Antibody binding to a helix and loop surface of an anti-sigma factor antagonist

A surface that mixes charged and oily side chains poses a double problem: a binder must cover the nonpolar groups while replacing the hydrogen bonds that polar groups give up on leaving water. The site on this target, an anti-sigma factor antagonist from Geodermatophilaceae, is of that kind, with arginines and aspartates set among leucines and alanines.

The target sequence is: MQFDVERTTVLGRPALTVRGELDIATAPHLAEAFESQLSQQPQCLVVDLTDTTFMDSSGARQLARIARRAAADGVSLEVVCPSANRPVRLVVDLLDLRALVPIVESPSLTDDEVGP

The starting antibody Fv is: VH: EVQLLESGGGLVQPGGSLRLSCAASGFTFSPYTMSWVRQAPGKGLEWVSSILWPIDLTYYADSVKGRFTISRDNSKNTLYLQMNSLRAEDTAVYYCARQFNIFEEGSDNTPVWGQGTTVTVSS VL: QAVLTQPASLSASPGASASLTCTLRSGINVGGYNIYWYQQKPGSPPQYLLRYLSDAFKQQGSGVPSRFSGSKDASANAGILLISGLQSEDEADYYCMINDNQVRVFGGGTKLTVL

The two are predicted to dock like this:
Amino acid sequence: MQFDVERTTVLGRPALTVRGELDIATAPHLAEAFESQLSQQPQCLVVDLTDTTFMDSSGARQLARIARRAAADGVSLEVVCPSANRPVRLVVDLLDLRALVPIVESPSLTDDEVGP
Amino acid sequence: EVQLLESGGGLVQPGGSLRLSCAASGFTFSPYTMSWVRQAPGKGLEWVSSILWPIDLTYYADSVKGRFTISRDNSKNTLYLQMNSLRAEDTAVYYCARQFNIFEEGSDNTPVWGQGTTVTVSS
Amino acid sequence: QAVLTQPASLSASPGASASLTCTLRSGINVGGYNIYWYQQKPGSPPQYLLRYLSDAFKQQGSGVPSRFSGSKDASANAGILLISGLQSEDEADYYCMINDNQVRVFGGGTKLTVL
């Protein structure tokens, strides 16, 4: 499967949908897409790994860098990694990545989405 | 050898302030998440605050938010905890702790604890 | 509901084994968490023992005897610290911990008495 990072929207929030293998060869593409999104000065961002088929330690390191940069810029981040995505979830668990990255099962509702 | 040494504890009145320090040696400080964990007399361990690398992103337990500030000076290999508006329930031994860093390689990449410094908040 | 629950005390004889449990609350699954274990003797700071995700992915602390080992009981949603061949120096408080989205969560601790 070809690697791709697509700019999408999840529940009204800007998102990066990561498809294919997130590894040493492809992590720079995610980094570039993230920096491009950050230049728009968003309040929040979702990184969606639902369709990511594989991740190694280089991919995990890139997610950790994203989490630190988003926090430094005051950007609310969620990284969606469903437990059904077993190959990627295994790496999240092996590396204890939840210590560094806000991993969620599914996108959260925001106050704006709850209304009034 | 990896070592953490806390200081700055003491007796303080309710509403007072204290600044704790933790001097680190034997490792490169900056790539690690550093934490404060406290233990009230006869009680268990309670996480207080963490500061992440490389950007000093901070997290706090609800019980201390708005009163405590964690910081660090990487050039001095020193972690700090500024404690304001102290209450009797803040009485504890305060430990400095280094967390496991999944991106560091080396035989000594393990959690490490300091010896602790005692804070007593009493009228 | 506490996130991690440990029994307050446990007693066992020298030479026997002790099985210390760390139960996660409903809503989170033990299978996805590294369980960190710490030993604390009276008057001393905590010391790192080990972390356990699975038999294939675990870490023993430096200088920690092999008679200390980790496991999990999936049906009980619990991490387990097994101490075999108990010695008098194993009498201590034992804490489990998990990382939960940049927050450190400790159990209440178990006081192990070796009689």

Antibody residues are labelled HC for the heavy chain or LC for the light chain, and numbered residues without either label belong to the target. Numbering runs sequentially along each chain. Every structure and effect described here is computed, by predicting the complex and assessing its interface, and none is measured. Each mutant is built on and compared with the working design, the best one so far. Initially this is the starting Fv, which cannot be placed on the target with confidence.

Predicted affinity following the change of HC Pro54 to Asp, in CDR-H2, turns out far higher, and this mutant becomes the working design. The aspartate makes no consistent contact with the target, so direct contacts do not explain the gain. Proline restricts the backbone, and its removal may let the loop take a more suitable shape.

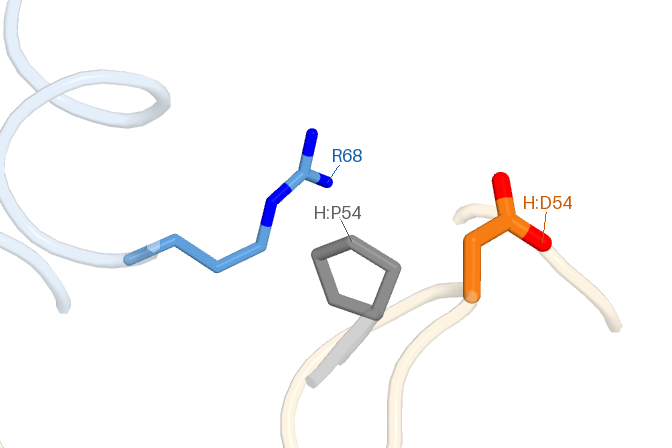
HC Pro54 to Asp is shown with target Arg68, with the old side chain in gray, the new one in orange and the target in blue. Throughout, dashed lines are the polar contacts of just the one model drawn; the text follows the consensus of the predictions, so the two can differ.

Swap LC Gln102 to Ile, in CDR-L3, and the antibody ends up a far weaker predicted binder. The glutamine lies against target Ala99 and Leu100, pairs its backbone with that of Arg98, and hydrogen-bonds through its side chain to the Leu100 backbone. Isoleucine cannot form that side-chain bond, which may be why the mutant has no reliable placement.

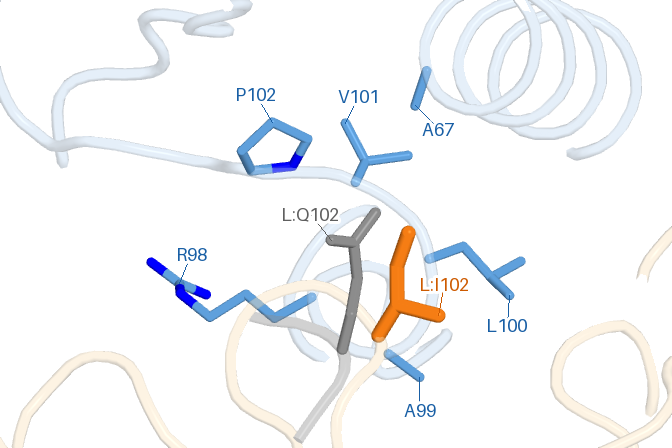
LC Gln102 to Ile is shown with target Arg98, Ala99 and Leu100.

Changing LC Asn34 to Arg, in CDR-L1, is expected to lower binding greatly. The asparagine hydrogen-bonds to the backbone of target Asp93 and rests against Asp96, whereas the arginine mutant finds no dependable binding position. Although the nearby aspartates might seem to invite a positive charge, arginine is probably too long for a position so close to the target backbone.

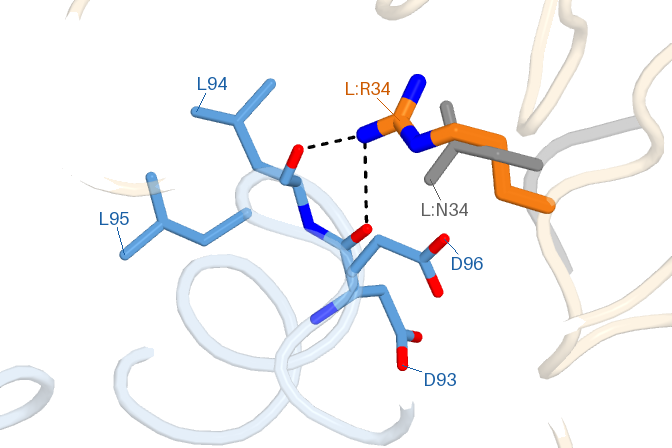
LC Asn34 to Arg is shown with target residues Asp93 through Asp96.

Modelled affinity after changing HC Leu52 to Tyr, in CDR-H2, turns out about the same, and the leucine stays. Tyrosine keeps the contact with target Leu100 and adds a hydrogen bond to its backbone, while HC Asp54 comes against Arg68. However, HC Ile55 leaves Arg68, HC Leu57 leaves Ala71 and LC Gln102 leaves Ala99. The gains and losses appear to cancel.

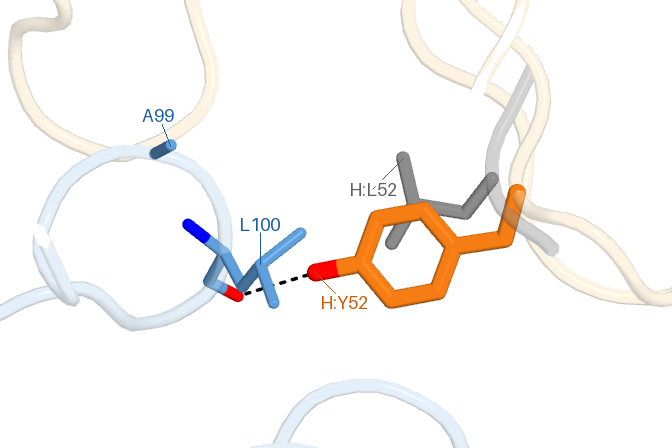
HC Leu52 to Tyr is shown with target Ala99 and Leu100.

Swap LC Tyr33 to Pro, in CDR-L1, and the predicted binding ends up weaker. The tyrosine lies against target Arg98, which the proline only grazes. An aromatic ring offers arginine a broad, flat face, and losing it is a plausible cause, although proline may also distort the loop.

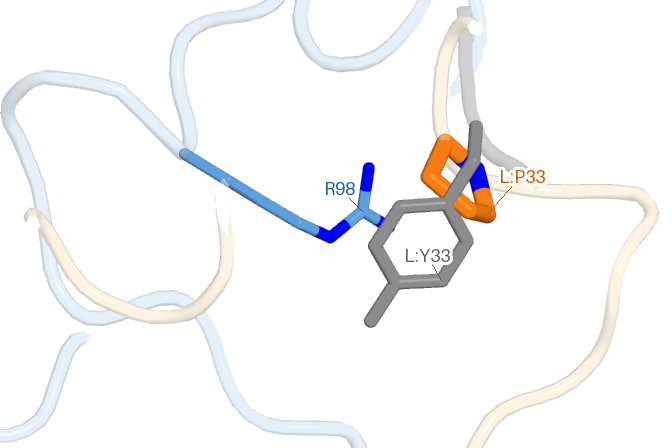
LC Tyr33 to Pro is shown with target Arg98.

Changing LC Tyr36 to Arg, also in CDR-L1, is predicted to lower binding sharply. The tyrosine hydrogen-bonds to target Asp96, and with arginine the complex can no longer be modelled with confidence. Arginine could in principle pair with the aspartate, so the result suggests that a hydroxyl held in place by a rigid ring matters more here than opposite charge.

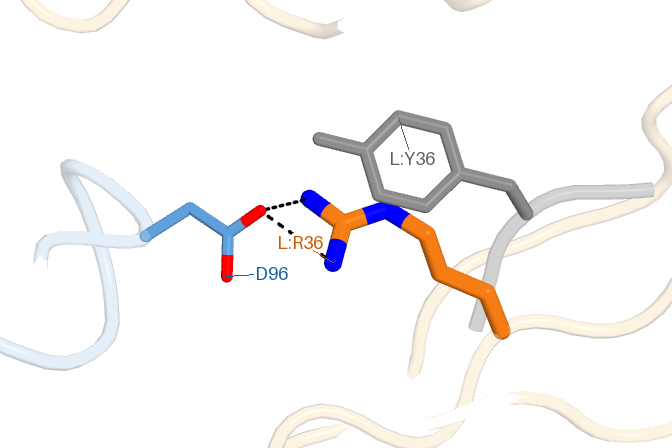
LC Tyr36 to Arg is shown with target Asp96.

Computed affinity following the change of HC Leu57 to Val, in CDR-H2, turns out higher, and valine joins the working design. Leucine contacts target Arg68 and Ala71, while valine contacts Arg68 and Ala72. Elsewhere, HC Leu52 parts from Leu100 and LC Gln102 from Ala99. The contacts alone do not account for the gain, though the shorter nonpolar side chain may fit this helix more snugly.

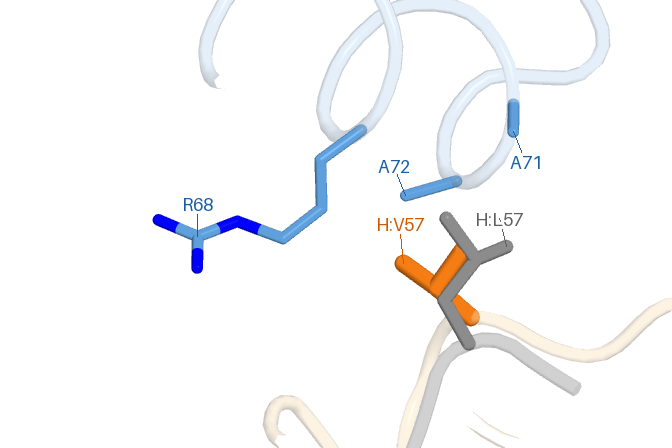
HC Leu57 to Val is shown with target Arg68, Ala71 and Ala72.

Swap HC Leu52 to Tyr on this new background and the antibody ends up a weaker predicted binder. The leucine now rests on target Arg68. Tyrosine keeps that contact, reaches Leu100 and hydrogen-bonds to its backbone, so the contacts leave the loss unexplained. A change that is neutral alongside HC Leu57 is unfavorable alongside HC Val57, which suggests that the two positions are coupled.

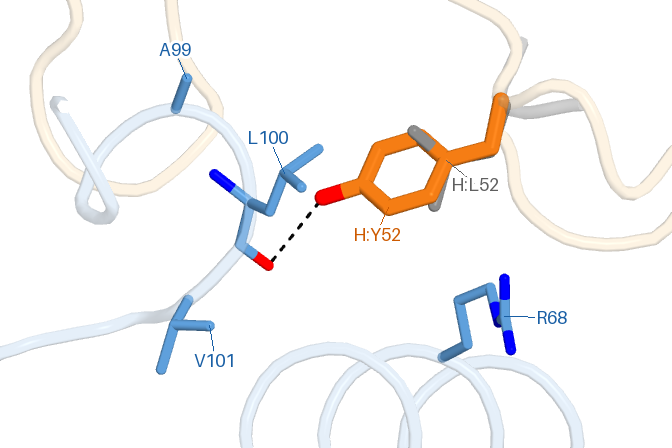
HC Leu52 to Tyr is shown with target Arg68 and Leu100.

Changing LC Asn101 to Ile, in CDR-L3, is expected to lower binding. Both residues pair with the backbone of target Arg98 and touch Pro102, but isoleucine trades a hydrogen bond to the Ile103 backbone for packing against Leu100 and Val101. Its neighbors change partners too: LC Asn99 exchanges its bond to Asp96 for a backbone pairing with Ala99, and LC Gln102 reaches Pro102 but loses its pairing with Arg98. HC Trp53 also leaves Arg68. The amide seems to help keep CDR-L3 aligned with the target.

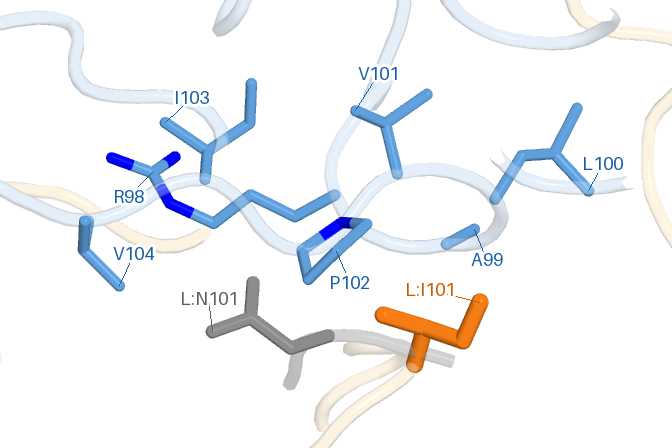
LC Asn101 to Ile is shown with target residues Arg98 through Val104.

Predicted affinity after changing LC Gln102 to Met turns out lower. Methionine preserves the backbone pairing with target Arg98 and extends the packing from Leu100 to Val101 and Pro102, but the hydrogen bond to the Leu100 backbone disappears. Because the two side chains are similar in length, the missing amide is the likely cause.

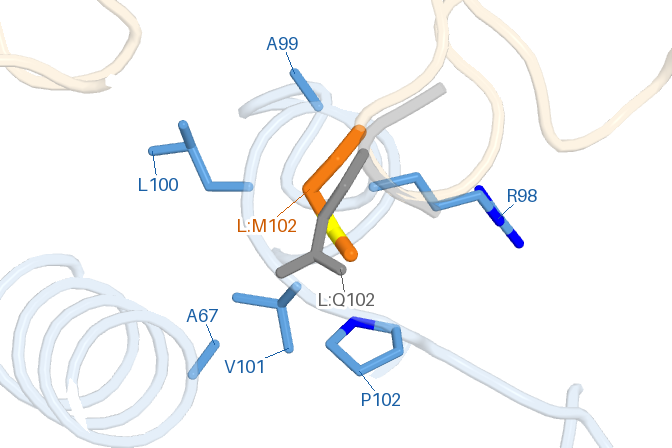
LC Gln102 to Met is shown with target Arg98, Leu100, Val101 and Pro102.

Swap HC Val57 to Gln and the modelled binding ends up far weaker. Valine sits against target Arg68 and Ala72, whereas glutamine only brushes Arg68 and Ala71. A new contact between LC Asn99 and Asp96 does not compensate. A flexible polar side chain is probably a poor match for this alanine-bearing face of the helix.

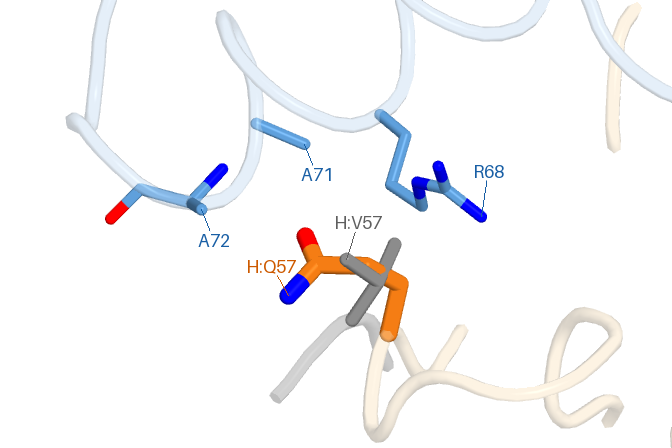
HC Val57 to Gln is shown with target Arg68, Ala71 and Ala72.

Introducing HC Thr33 to Ile in CDR-H1, together with LC Gly32 to Ser and LC Asn34 to His in CDR-L1, is predicted to raise binding, and all three enter the working design. Isoleucine settles against target Leu100, which threonine scarcely reaches. Where glycine only skims Asp93 and Arg98, serine hydrogen-bonds to Asp93 and, through its own backbone, to Arg98. Histidine retains the asparagine's Asp96 contact and its bond to the Asp93 backbone, and adds a bond to the Leu94 backbone. LC Leu53 loses contact with Asp93. Each change is plausibly useful, but their contributions cannot be separated.

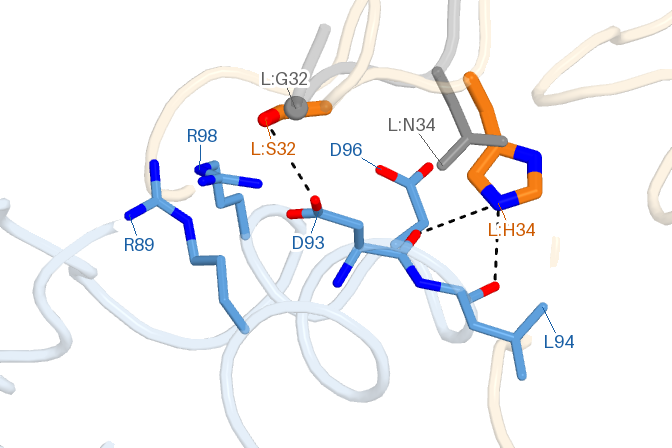
LC Asn34 to His and LC Gly32 to Ser are shown with target Asp93, Leu94, Asp96 and Arg98.

Computed affinity following the change of LC Phe57 to Tyr, in CDR-L2, turns out essentially unchanged, and phenylalanine is retained. Either ring lies against target Leu94, and the added hydroxyl finds no partner on the target.

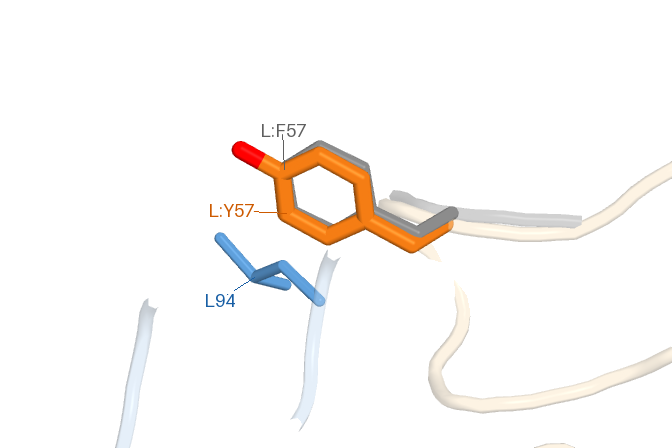
LC Phe57 to Tyr is shown with target Leu94.

Swap LC Gln102 to Ile in the current working design and the antibody again ends up a far weaker predicted binder. This time the backbone pairing with target Arg98 and the packing against Leu100 persist. The hydrogen bond to the Leu100 backbone is lost, as is one from LC Arg104 to the Ala99 backbone, which points to these polar links as the cost.

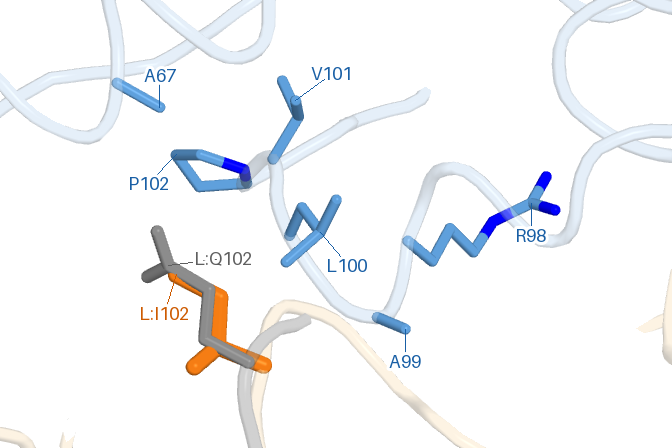
LC Gln102 to Ile is shown with target residues Arg98 through Pro102.

Changing LC Gln102 to Val is expected to lower binding greatly. Valine keeps the pairing with target Arg98 and touches Leu100 and Val101, but the same bonds to the Leu100 and Ala99 backbones are lost. Methionine, isoleucine and valine differ in size and shape yet all fall short, consistent with a need for the glutamine amide.

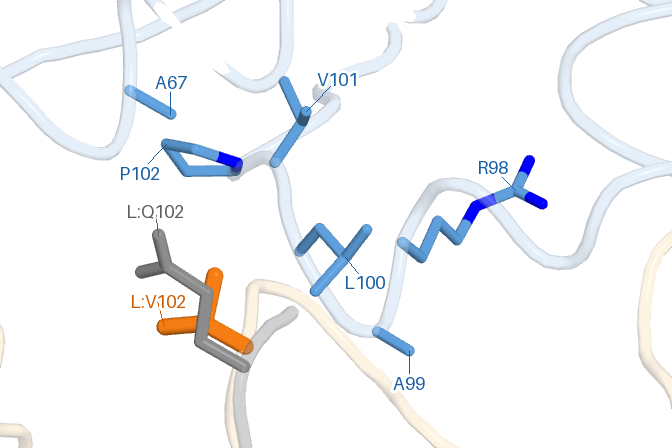
LC Gln102 to Val is shown with target Arg98, Ala99, Leu100 and Val101.

Predicted affinity after changing LC His34 to Asp turns out far lower, and the position of the antibody becomes uncertain. Histidine bonds to the backbones of target Asp93 and Leu94 and contacts Asp96. A charged aspartate cannot donate hydrogen bonds to backbone carbonyls, and the target's own aspartates probably repel it.

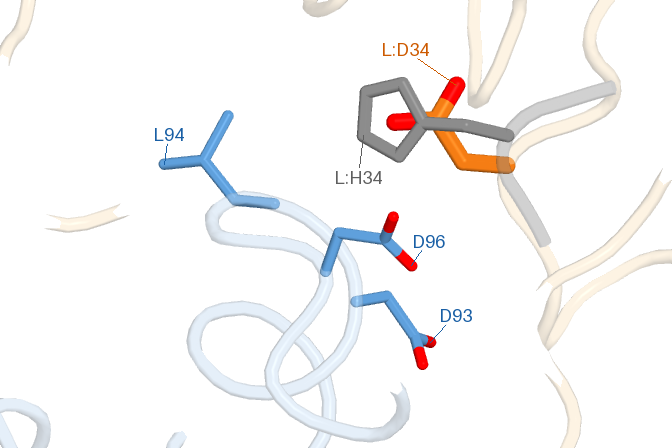
LC His34 to Asp is shown with target Asp93, Leu94 and Asp96.

Swap HC Trp53 to Lys, in CDR-H2, and the antibody ends up a stronger predicted binder, so lysine is carried forward. Tryptophan contacts target Arg68 and Leu100, while lysine has no lasting contact. In CDR-H3, HC Phe103 gains Leu97 as HC Ile102 withdraws from Asp96, Leu97 and Leu100. The benefit appears indirect: removing the bulky ring may let the heavy-chain loops settle differently, though the contacts do not establish this.

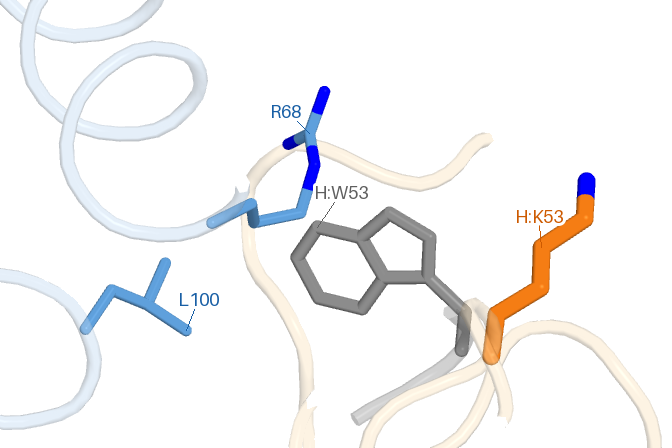
HC Trp53 to Lys is shown with target Arg68 and Leu100.

This mutant is the best design overall, with a confidently modelled interface and far better predicted binding than the start. It carries HC Thr33 to Ile, HC Trp53 to Lys, HC Pro54 to Asp, HC Leu57 to Val, LC Gly32 to Ser and LC Asn34 to His.

Its sequence is: VH: EVQLLESGGGLVQPGGSLRLSCAASGFTFSPYIMSWVRQAPGKGLEWVSSILKDIDVTYYADSVKGRFTISRDNSKNTLYLQMNSLRAEDTAVYYCARQFNIFEEGSDNTPVWGQGTTVTVSS VL: QAVLTQPASLSASPGASASLTCTLRSGINVGSYHIYWYQQKPGSPPQYLLRYLSDAFKQQGSGVPSRFSGSKDASANAGILLISGLQSEDEADYYCMINDNQVRVFGGGTKLTVL

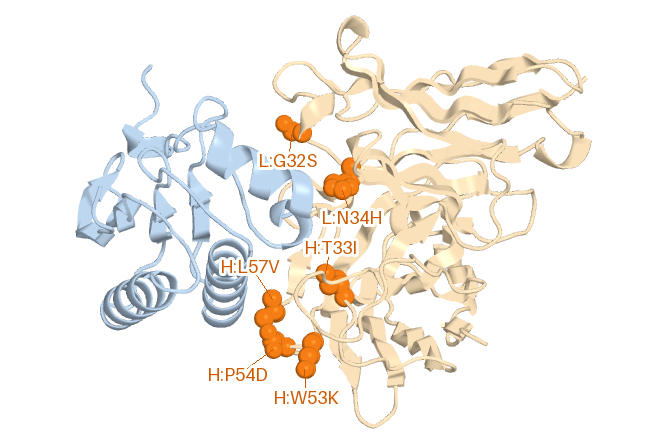
The final complex is shown with the target in pale blue, the antibody in pale orange and the side chains that differ from the start as orange spheres.

On the light chain, the predictions favor well-placed hydrogen-bonding groups along the target stretch from Asp93 to Ile103. LC Ser32 and a compact donor such as LC His34 engage the Asp93 region, LC Tyr36 and LC Asn99 bond to Asp96, and the amides of LC Asn101 and LC Gln102 reach the backbones of Ile103 and Leu100. Aromatic rings support this network, with LC Tyr33 against Arg98 and LC Phe57, or a tyrosine in its place, against Leu94.

On the heavy chain, the favored design relies mainly on packing. HC Phe103, which is not varied, spans Ala60, Arg61, Ala64, Leu97 and Leu100. HC Leu52 and the small, nonpolar HC Val57 lie against Arg68, which in the final model also forms a salt bridge with HC Asp54, and lysine is preferred to tryptophan at HC position 53.

The predictions disfavor nonpolar replacements for LC Asn101 and LC Gln102, arginine or aspartate at LC position 34, arginine at LC position 36, proline at LC position 33, glutamine at HC position 57, and tyrosine at HC position 52 once HC Val57 is present. Most consistently, they favor keeping the light chain's hydrogen bonds to the target backbone over trading them for extra nonpolar contact.